Client: The target is a DUF5071 domain-containing protein: MSQPEWFDWAQSERKVSDYLQEQDPLLFTAICQLLFDCNPMVIPLMTEPQGYAPEVGSILRILPQCQSEDDVREVLHNVFIQWFSAEFAGSPGQYGEAANKLWALWVSQQSE

The starting minibinder is: PTLRERANEFLLRADEYIPIGLVARLYLAYEKVSPSDPEEVAAIVAWAREVFKGKNPGLADEYEELILAK

Predicted structure:
């Protein structure tokens, strides 16, 4: 029988996340850590930084297209809506601290 | 029924109450969680109770049972 749509989507997202973690494990881990420290949804779901691996995979796919901290904030908010719904993701402002830190990290990685 | 079959049946029912992204996220959390880590179990179950609150609270109880049966 065919798999449910959510299962195929979840498996695809995990595969991409695993690939991105393998490509740059230090960056992947750093983003997990900043999301864990910032806790943008203000819920006690994650007990360790790597709990954010699915979200970090989604973020890293889009992050290279960002041209500003505000772009990063929008990406973060949209990724959390995708995984957790708008109900739990909350407002865009909740992602400001994480966006500031992630943009700074991303810019530091772009050394020539 | 196998644990895998029980989990799949649960997620099909959950899909009737919550968006596809949340179903997928519950699945990934279930796959990752160790039932021998009580802090992780408690955190995930508390979140599931918020997810199904006002929709079908009994599904959070079933989710907890699936985790503890791993």
């Amino acid at each position: 029988m065919s798999q449910p749509e959510w299962f195929d989507w979840a498996q695809s997202e995990r595969k991409v996340s695993d690939y991105l973690q393998e490509q740059d494990p230090l960056l992947f881990t750093a983003i997990c850590q900043l999301l864990f420290d910032c806790n943008p949804m203000v819920i006690p779901l994650m007990t360790e930084p790597q709990g954010y691996a699915p979200e970090v995979g989604s973020i890293l796919r889009i992050l290279p297209q960002c041209q500003s901290e505000d772009d990063v904030r929008e990406v973060l908010h949209n990724v959390f809506i995708q995984w957790f719904s708008a109900e739990f993701a909350g407002s865009p402002g909740q992602y400001g601290e994480a966006a500031n830190k992630l943009w700074a990290l991303w810019v530091s990685q772009q050394s020539e | 029924p196998t644990l895998r079959e029980r989990a799949n049946e649960f997620l099909l029912r959950a899909d009737e109450y919550i968006p596809i992204g949340l179903v997928a996220r519950l699945y990934l959390a279930y796959e990752k969680v160790s039932p021998s880590d009580p802090e992780e179990v408690a955190a995930i179950v508390a979140w599931a109770r918020e997810v199904f609150k006002g929709k079908n609270p009994g599904l959070a109880d079933e989710y907890e049972e699936l985790i503890l049966a791993k």

Consultant: Every structure and binding change here is a computed prediction, unconfirmed by measurement.

Client: Binder Gly21, in helix 2, grazes target Trp9, Gln82 and Trp83. Is Gly21Phe stronger, weaker or unchanged?

Consultant: Much weaker, by prediction, with no reliable bound arrangement. There may be too little room for a ring. The starting design remains the baseline.

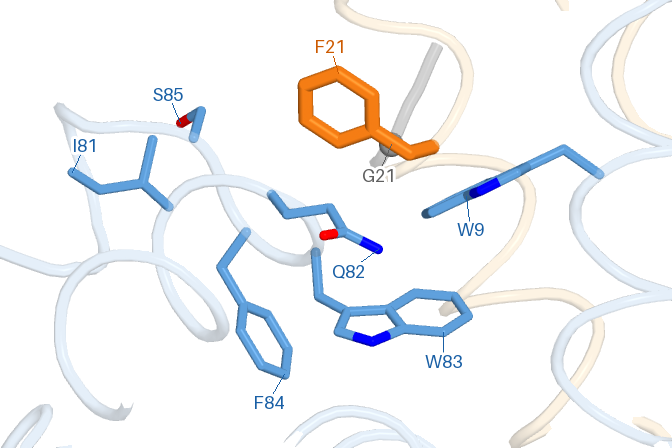
Gly21Phe overlaid on the earlier pose, with the old residue gray, the new orange, and target residues including Trp9, Gln82 and Trp83 blue. These views use one predicted model apiece and draw its polar contacts as dashes; the discussion ignores those that don't recur across predictions.

Client: Binder Trp47, in helix 3, rests against target Leu45 and Phe84. Does Trp47Phe improve the binder?

Consultant: It appears so, with a large predicted gain. Phenylalanine keeps both contacts and adds target Ile43 and Phe88, so the smaller ring probably fits this hydrophobic patch better. This becomes the baseline.

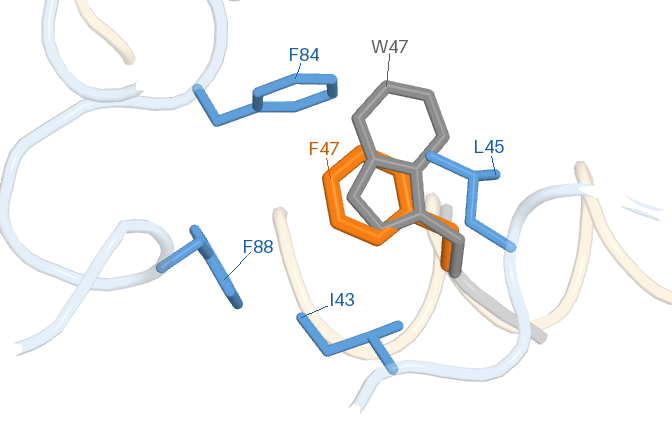
Trp47Phe with target Ile43, Leu45, Phe84 and Phe88.

Client: Binder Glu39, in helix 3, just brushes target Thr47. Is Glu39Asp an upgrade?

Consultant: No, more of a predicted sidegrade. The shorter acid has equally little contact, and the baseline stays.

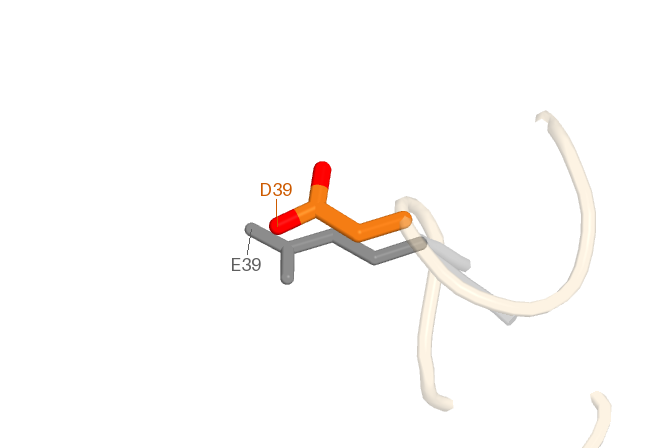
Glu39Asp, with no target residue close enough to draw.

Client: In binder helix 1, Leu3 has no steady contact and Arg4 grazes target Phe7. Should I expect Leu3Gln with Arg4Glu to change binding?

Consultant: Expect it to stay intact. Neither new residue engages the target steadily. A backbone hydrogen bond appears between binder Leu22 and target Trp83, without evident benefit. Neither substitution is kept.

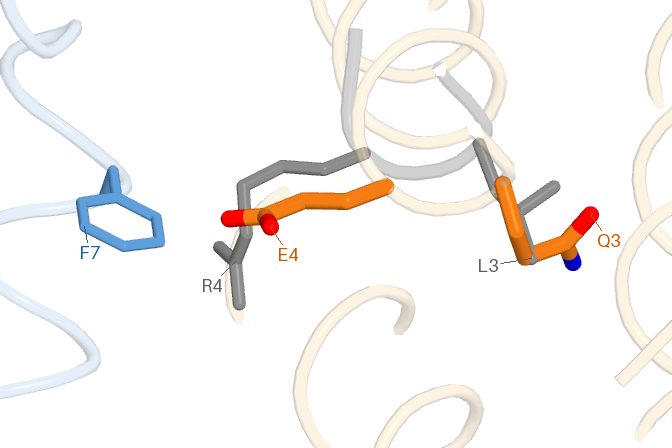
Leu3Gln and Arg4Glu with target Phe7.

Client: In helix 2, binder Leu22 touches target Phe84 and Phe88. Binder Arg25 forms a salt bridge with target Glu55, hydrogen-bonds to the Gly51 backbone, and lies against Pro54, Trp83 and Phe84. Is Leu22Phe with Arg25Leu stronger, weaker or unchanged?

Consultant: Far weaker in the predictions, and not kept. No dependable pose emerges. Losing arginine's polar bonds is a plausible cause, though the bulkier phenylalanine could contribute.

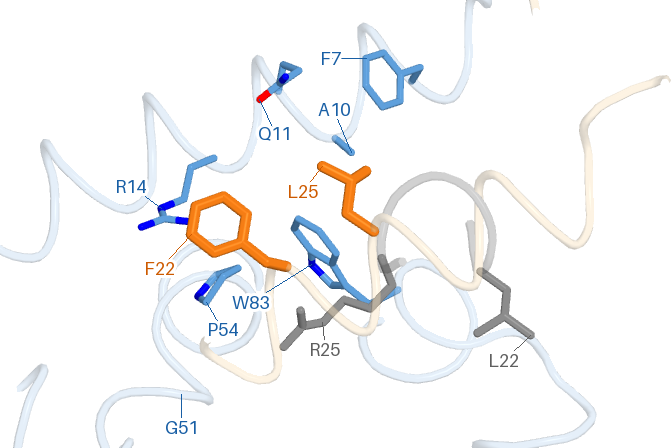
Leu22Phe and Arg25Leu with target residues including Gly51, Pro54 and Trp83.

Client: Also in helix 2, binder Ala24 touches target Trp9, and binder Glu31 pairs with target Arg14. Does Ala24Leu with Glu31Gln improve things?

Consultant: It appears not; predicted binding worsens sharply. The pose shifts, Leu24 meets target Pro54, and Gln31 has no steady partner. Binder Arg25 also leaves target Trp83 and Phe84. Added bulk, lost charge or both could be responsible. The baseline stays.

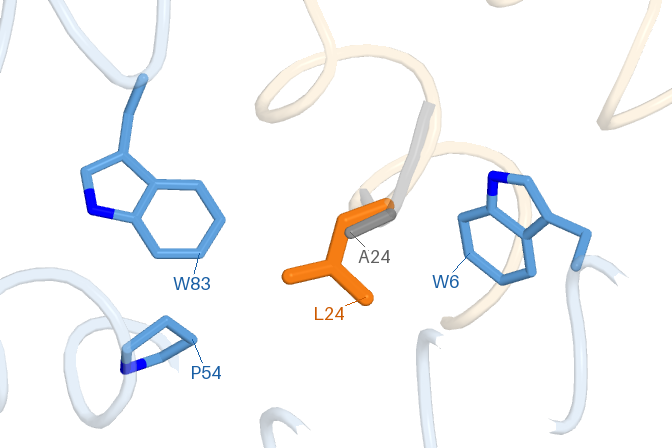
Ala24Leu with target Trp6, Pro54 and Trp83, the old binder overlaid on the new pose.

Client: Binder Glu50, in helix 3, lies against target Phe88. Is Glu50Lys an upgrade?

Consultant: No, a modelled sidegrade, and not kept. Lysine touches the same ring, suggesting that the contact depends little on charge.

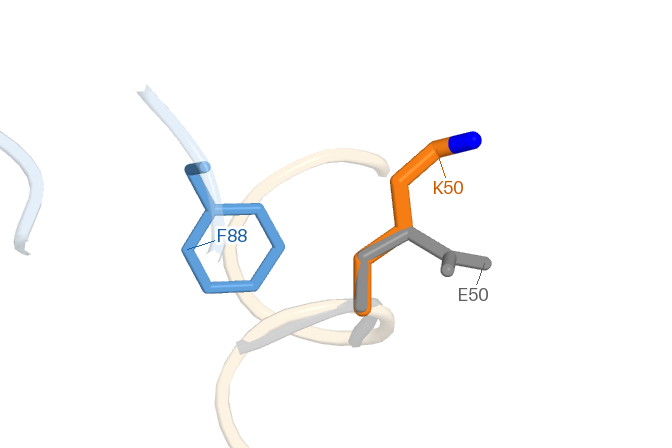
Glu50Lys with target Phe88.

Client: Binder Phe10, in helix 1, has no steady target contact, while Lys32, in helix 2, forms a salt bridge with target Glu48. Should Phe10Leu with Lys32Asp leave binding intact or change it?

Consultant: Expect a change for the better. Asp32 pairs with target Arg14, joining binder Glu31, and binder Pro19 gains contact with target Ser85. A second acid beside the arginine may help, but Leu10, though still off the interface, could act indirectly. Both substitutions enter the baseline.

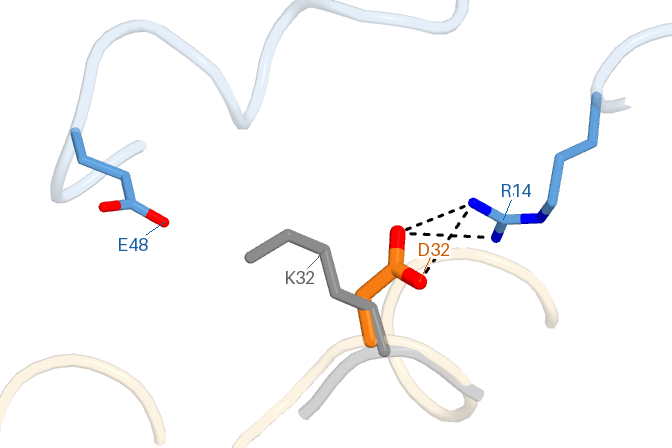
Lys32Asp with target Arg14 and Glu48.

Client: Binder Phe47 sits against target Ile43, Leu45, Phe84 and Phe88. How would you class Phe47Tyr: stronger, weaker or unchanged?

Consultant: Weaker, as computed. Tyrosine loses the Ile43 contact, perhaps because its hydroxyl is awkward in this nonpolar patch. Phe47 stays.

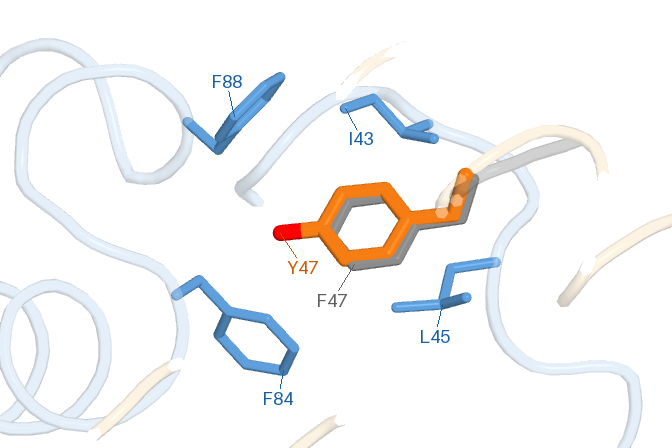
Phe47Tyr with target Ile43, Leu45, Phe84 and Phe88.

Client: Binder Leu12, in helix 1, touches target Pro4, and binder Leu28, in helix 2, touches target Ala10, Pro54 and Trp83. Is the binder improved by Leu12His with Leu28Met?

Consultant: It appears not; predicted binding hardly changes. His12 only grazes target Pro4 and Trp6, while Met28 keeps leucine's contacts and adds target Arg14. The effects may be small or may cancel. Neither is kept.

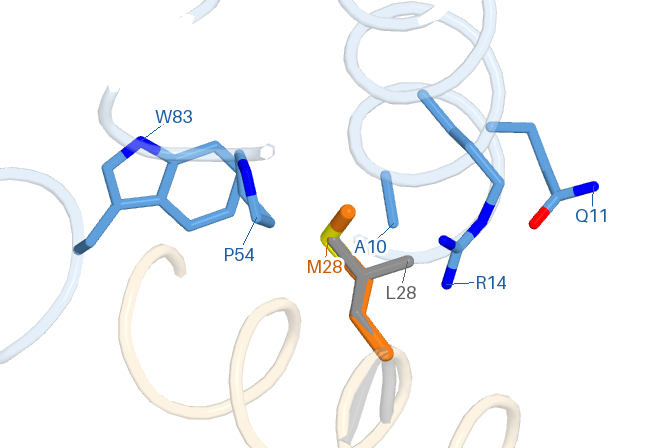
Leu28Met with target Ala10, Gln11, Arg14, Pro54 and Trp83.

Client: Binder Leu11, in helix 1, rests on target Trp6, and binder Asp32 pairs with target Arg14. Is Leu11Tyr with Asp32Tyr an upgrade?

Consultant: No, a predicted downgrade. Tyr11 still touches Trp6 and Tyr32 hydrogen-bonds to Arg14, but the salt bridges from binder positions 31 and 32 disappear. That may outweigh contacts gained elsewhere, although Tyr11 could share the blame. The baseline holds.

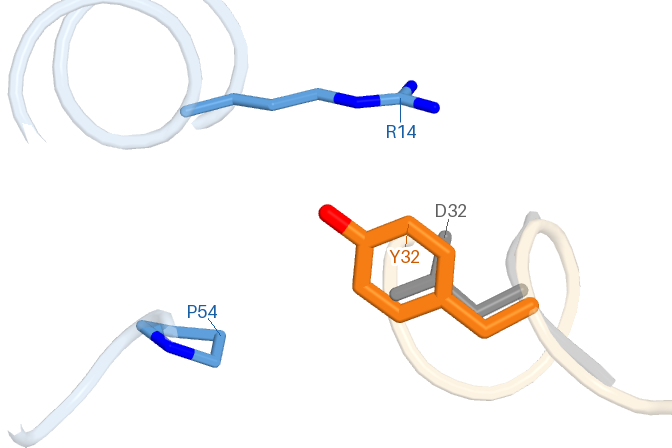
Asp32Tyr with target Arg14 and Pro54.

Client: Binder Ile20, in helix 2, also meets target Trp6. Should I expect Ile20Ala to change binding?

Consultant: Expect it to remain intact. Alanine scarcely reaches the ring, so this contact seems dispensable. The baseline keeps Ile20.

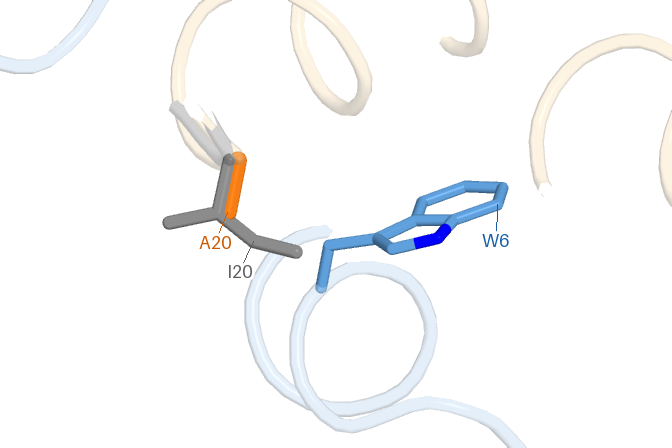
Ile20Ala with target Trp6.

Client: Binder Asn8, in helix 1, skims target Gln3, Trp6 and Phe7. Is Asn8Ile stronger, weaker or unchanged?

Consultant: Stronger, by prediction. Isoleucine settles against target Pro4, Trp6 and Phe7, whose nonpolar rings probably suit a branched hydrocarbon better than an amide. This variant becomes the baseline.

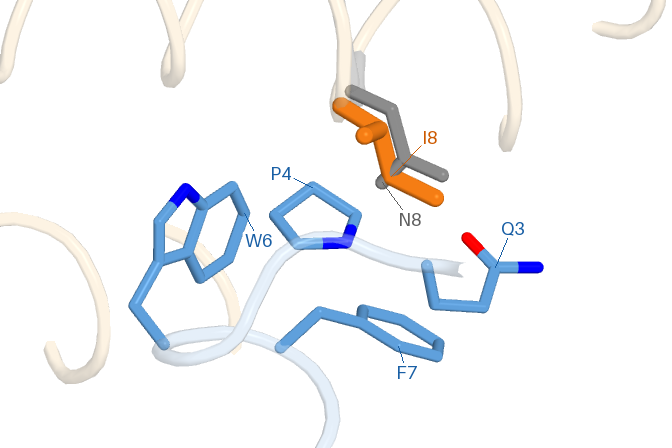
Asn8Ile with target Gln3, Pro4, Trp6 and Phe7.

Client: Binder Gly21 still lightly touches target Trp9, Gln82 and Trp83. Does Gly21Tyr improve the binder?

Consultant: It appears not; modelled binding worsens. Tyrosine presses against Trp9 and Gln82, while binder Leu28 loses a contact with target Arg14. As with phenylalanine, a ring may hinder close approach. Gly21 stays.

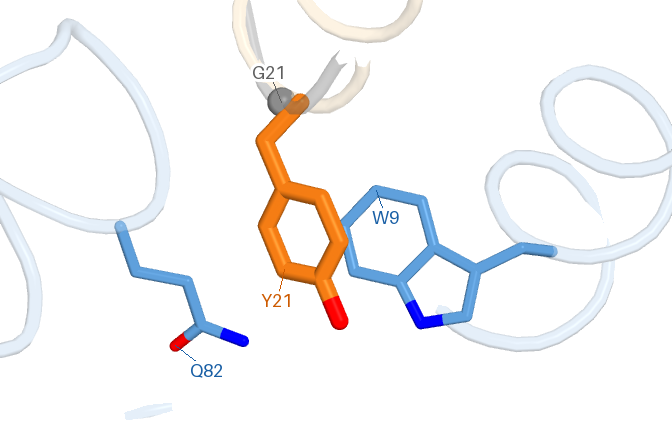
Gly21Tyr with target Trp9 and Gln82.

Client: Binder Tyr27, in helix 2, lies against target Trp6 and Phe7, and binder Lys55, in a loop, pairs with target Glu87. Is Tyr27Phe with Lys55Asn an upgrade?

Consultant: No, a computed downgrade, and not kept. Phe27 retains both aromatic contacts, but Asn55 loses the salt bridge, and other contacts slip, including binder Phe47 with target Ile43. The lost charge is a likely cause, though the missing hydroxyl could matter too.

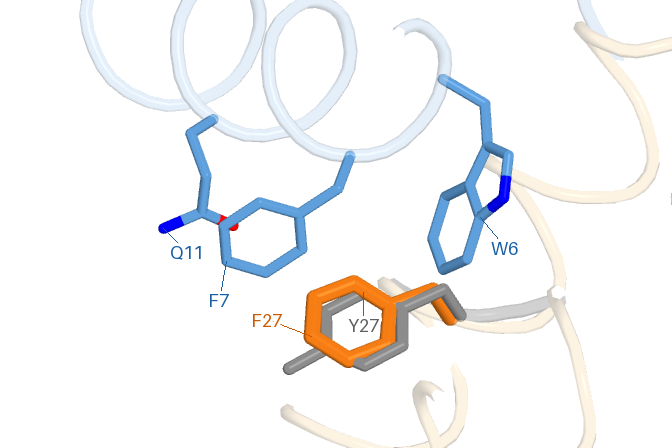
Tyr27Phe with target Trp6, Phe7 and Gln11.

Client: Binder Leu22 nestles against target Phe84 and Phe88. Should Leu22Arg leave binding intact or change it?

Consultant: Expect a large change for the worse. Arginine keeps those contacts, hydrogen-bonds to target Ser85 and, backbone to backbone, Trp83, and pairs with Glu87. However, binder Lys55 loses Glu87, and binder Phe47 loses target Ile43. Placing a charge in this hydrophobic patch may cost more than the new bonds repay. Leu22 stays.

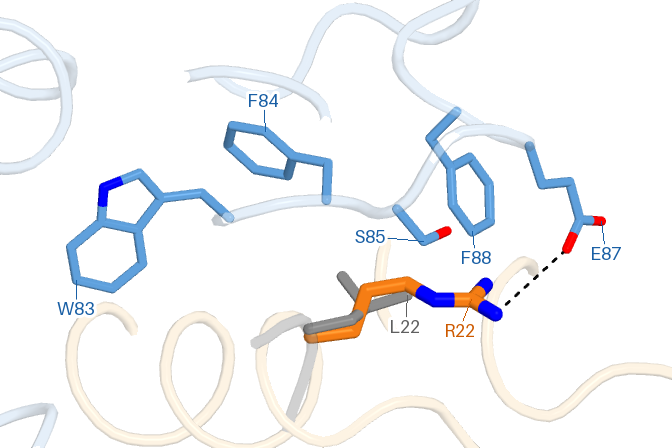
Leu22Arg with target Trp83, Phe84, Ser85, Glu87 and Phe88.

Client: Binder Arg25 bonds to target Gly51 and Glu55 while touching Pro54, Trp83 and Phe84. Is Arg25Met stronger, weaker or unchanged?

Consultant: Much weaker, as modelled. Methionine keeps only the aromatic contacts, losing the hydrogen bond, the salt bridge and Pro54. This single substitution suggests that the site needs arginine's charged tip as well as its long stem. Arg25 stays.

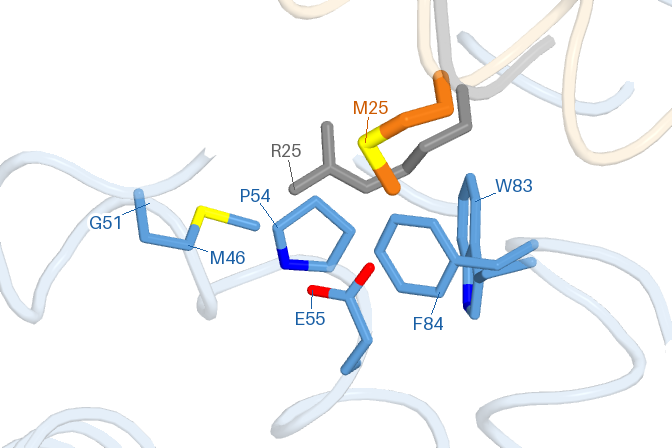
Arg25Met with target residues including Gly51, Glu55, Trp83 and Phe84.

Client: Binder Ala43, in helix 3, touches target Leu45. Is the binder improved by Ala43Tyr?

Consultant: It appears not; predicted binding is about level. Tyrosine spreads across target Pro44, Leu45, Met46 and Thr47, and the contacts do not explain why this brings no gain. Ala43 stays.

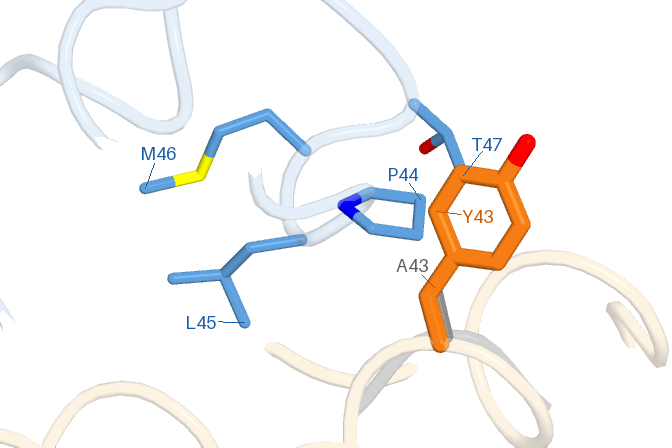
Ala43Tyr with target Pro44, Leu45, Met46 and Thr47.

Client: Binder Glu39 has only glancing contact with target Thr47. Is Glu39Lys an upgrade?

Consultant: No, a predicted sidegrade, and not kept. Lysine also just brushes Thr47. Together with the aspartate variant, this suggests that neither length nor charge matters much here.

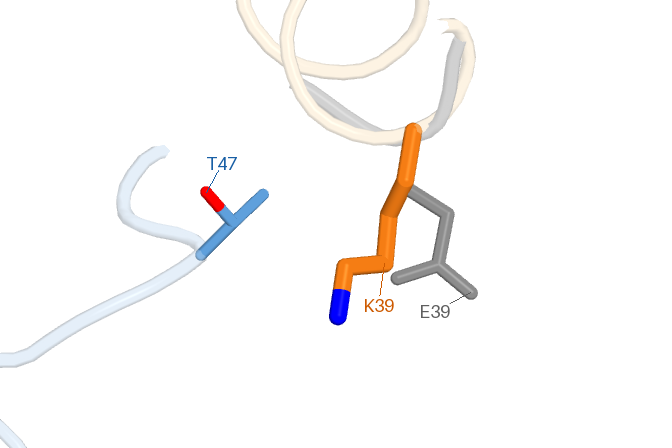
Glu39Lys with target Thr47.

Client: Which design is best overall?

Consultant: The one carrying Asn8Ile, Phe10Leu, Lys32Asp and Trp47Phe, predicted to bind far better than the start, with a confidently modelled interface: PTLRERAIELLLRADEYIPIGLVARLYLAYEDVSPSDPEEVAAIVAFAREVFKGKNPGLADEYEELILAK

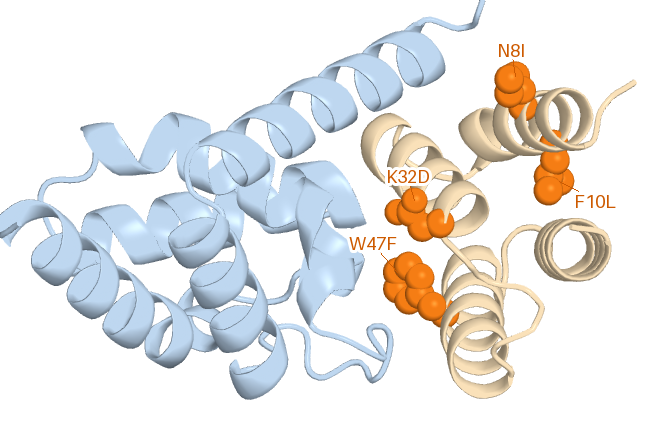
The final complex, with the target pale blue, the binder pale orange, and side chains that differ from the start as orange spheres.

Client: What does this target want from a binder?

Consultant: The predictions favor well-fitted nonpolar side chains on two patches. Binder Phe47 and Leu22 cover target Phe84 and Phe88, with phenylalanine preferred at 47 over tryptophan or tyrosine. Binder Ile8, Leu11 and Tyr27 cover the region around target Trp6.

They also favor arginine at binder position 25, reaching target Glu55 and the Gly51 backbone. Acids at binder 31 and 32 facing target Arg14, and lysine at 55 facing target Glu87, look useful, though that evidence comes from paired substitutions.

Binder positions 20, 39, 43 and 50 tolerate the changes tried, without predicted gain. The predictions favor keeping glycine at 21, and avoiding rings there, arginine at 22 and a purely nonpolar side chain at 25. Extra bulk at 24 is also suspect, though less certainly.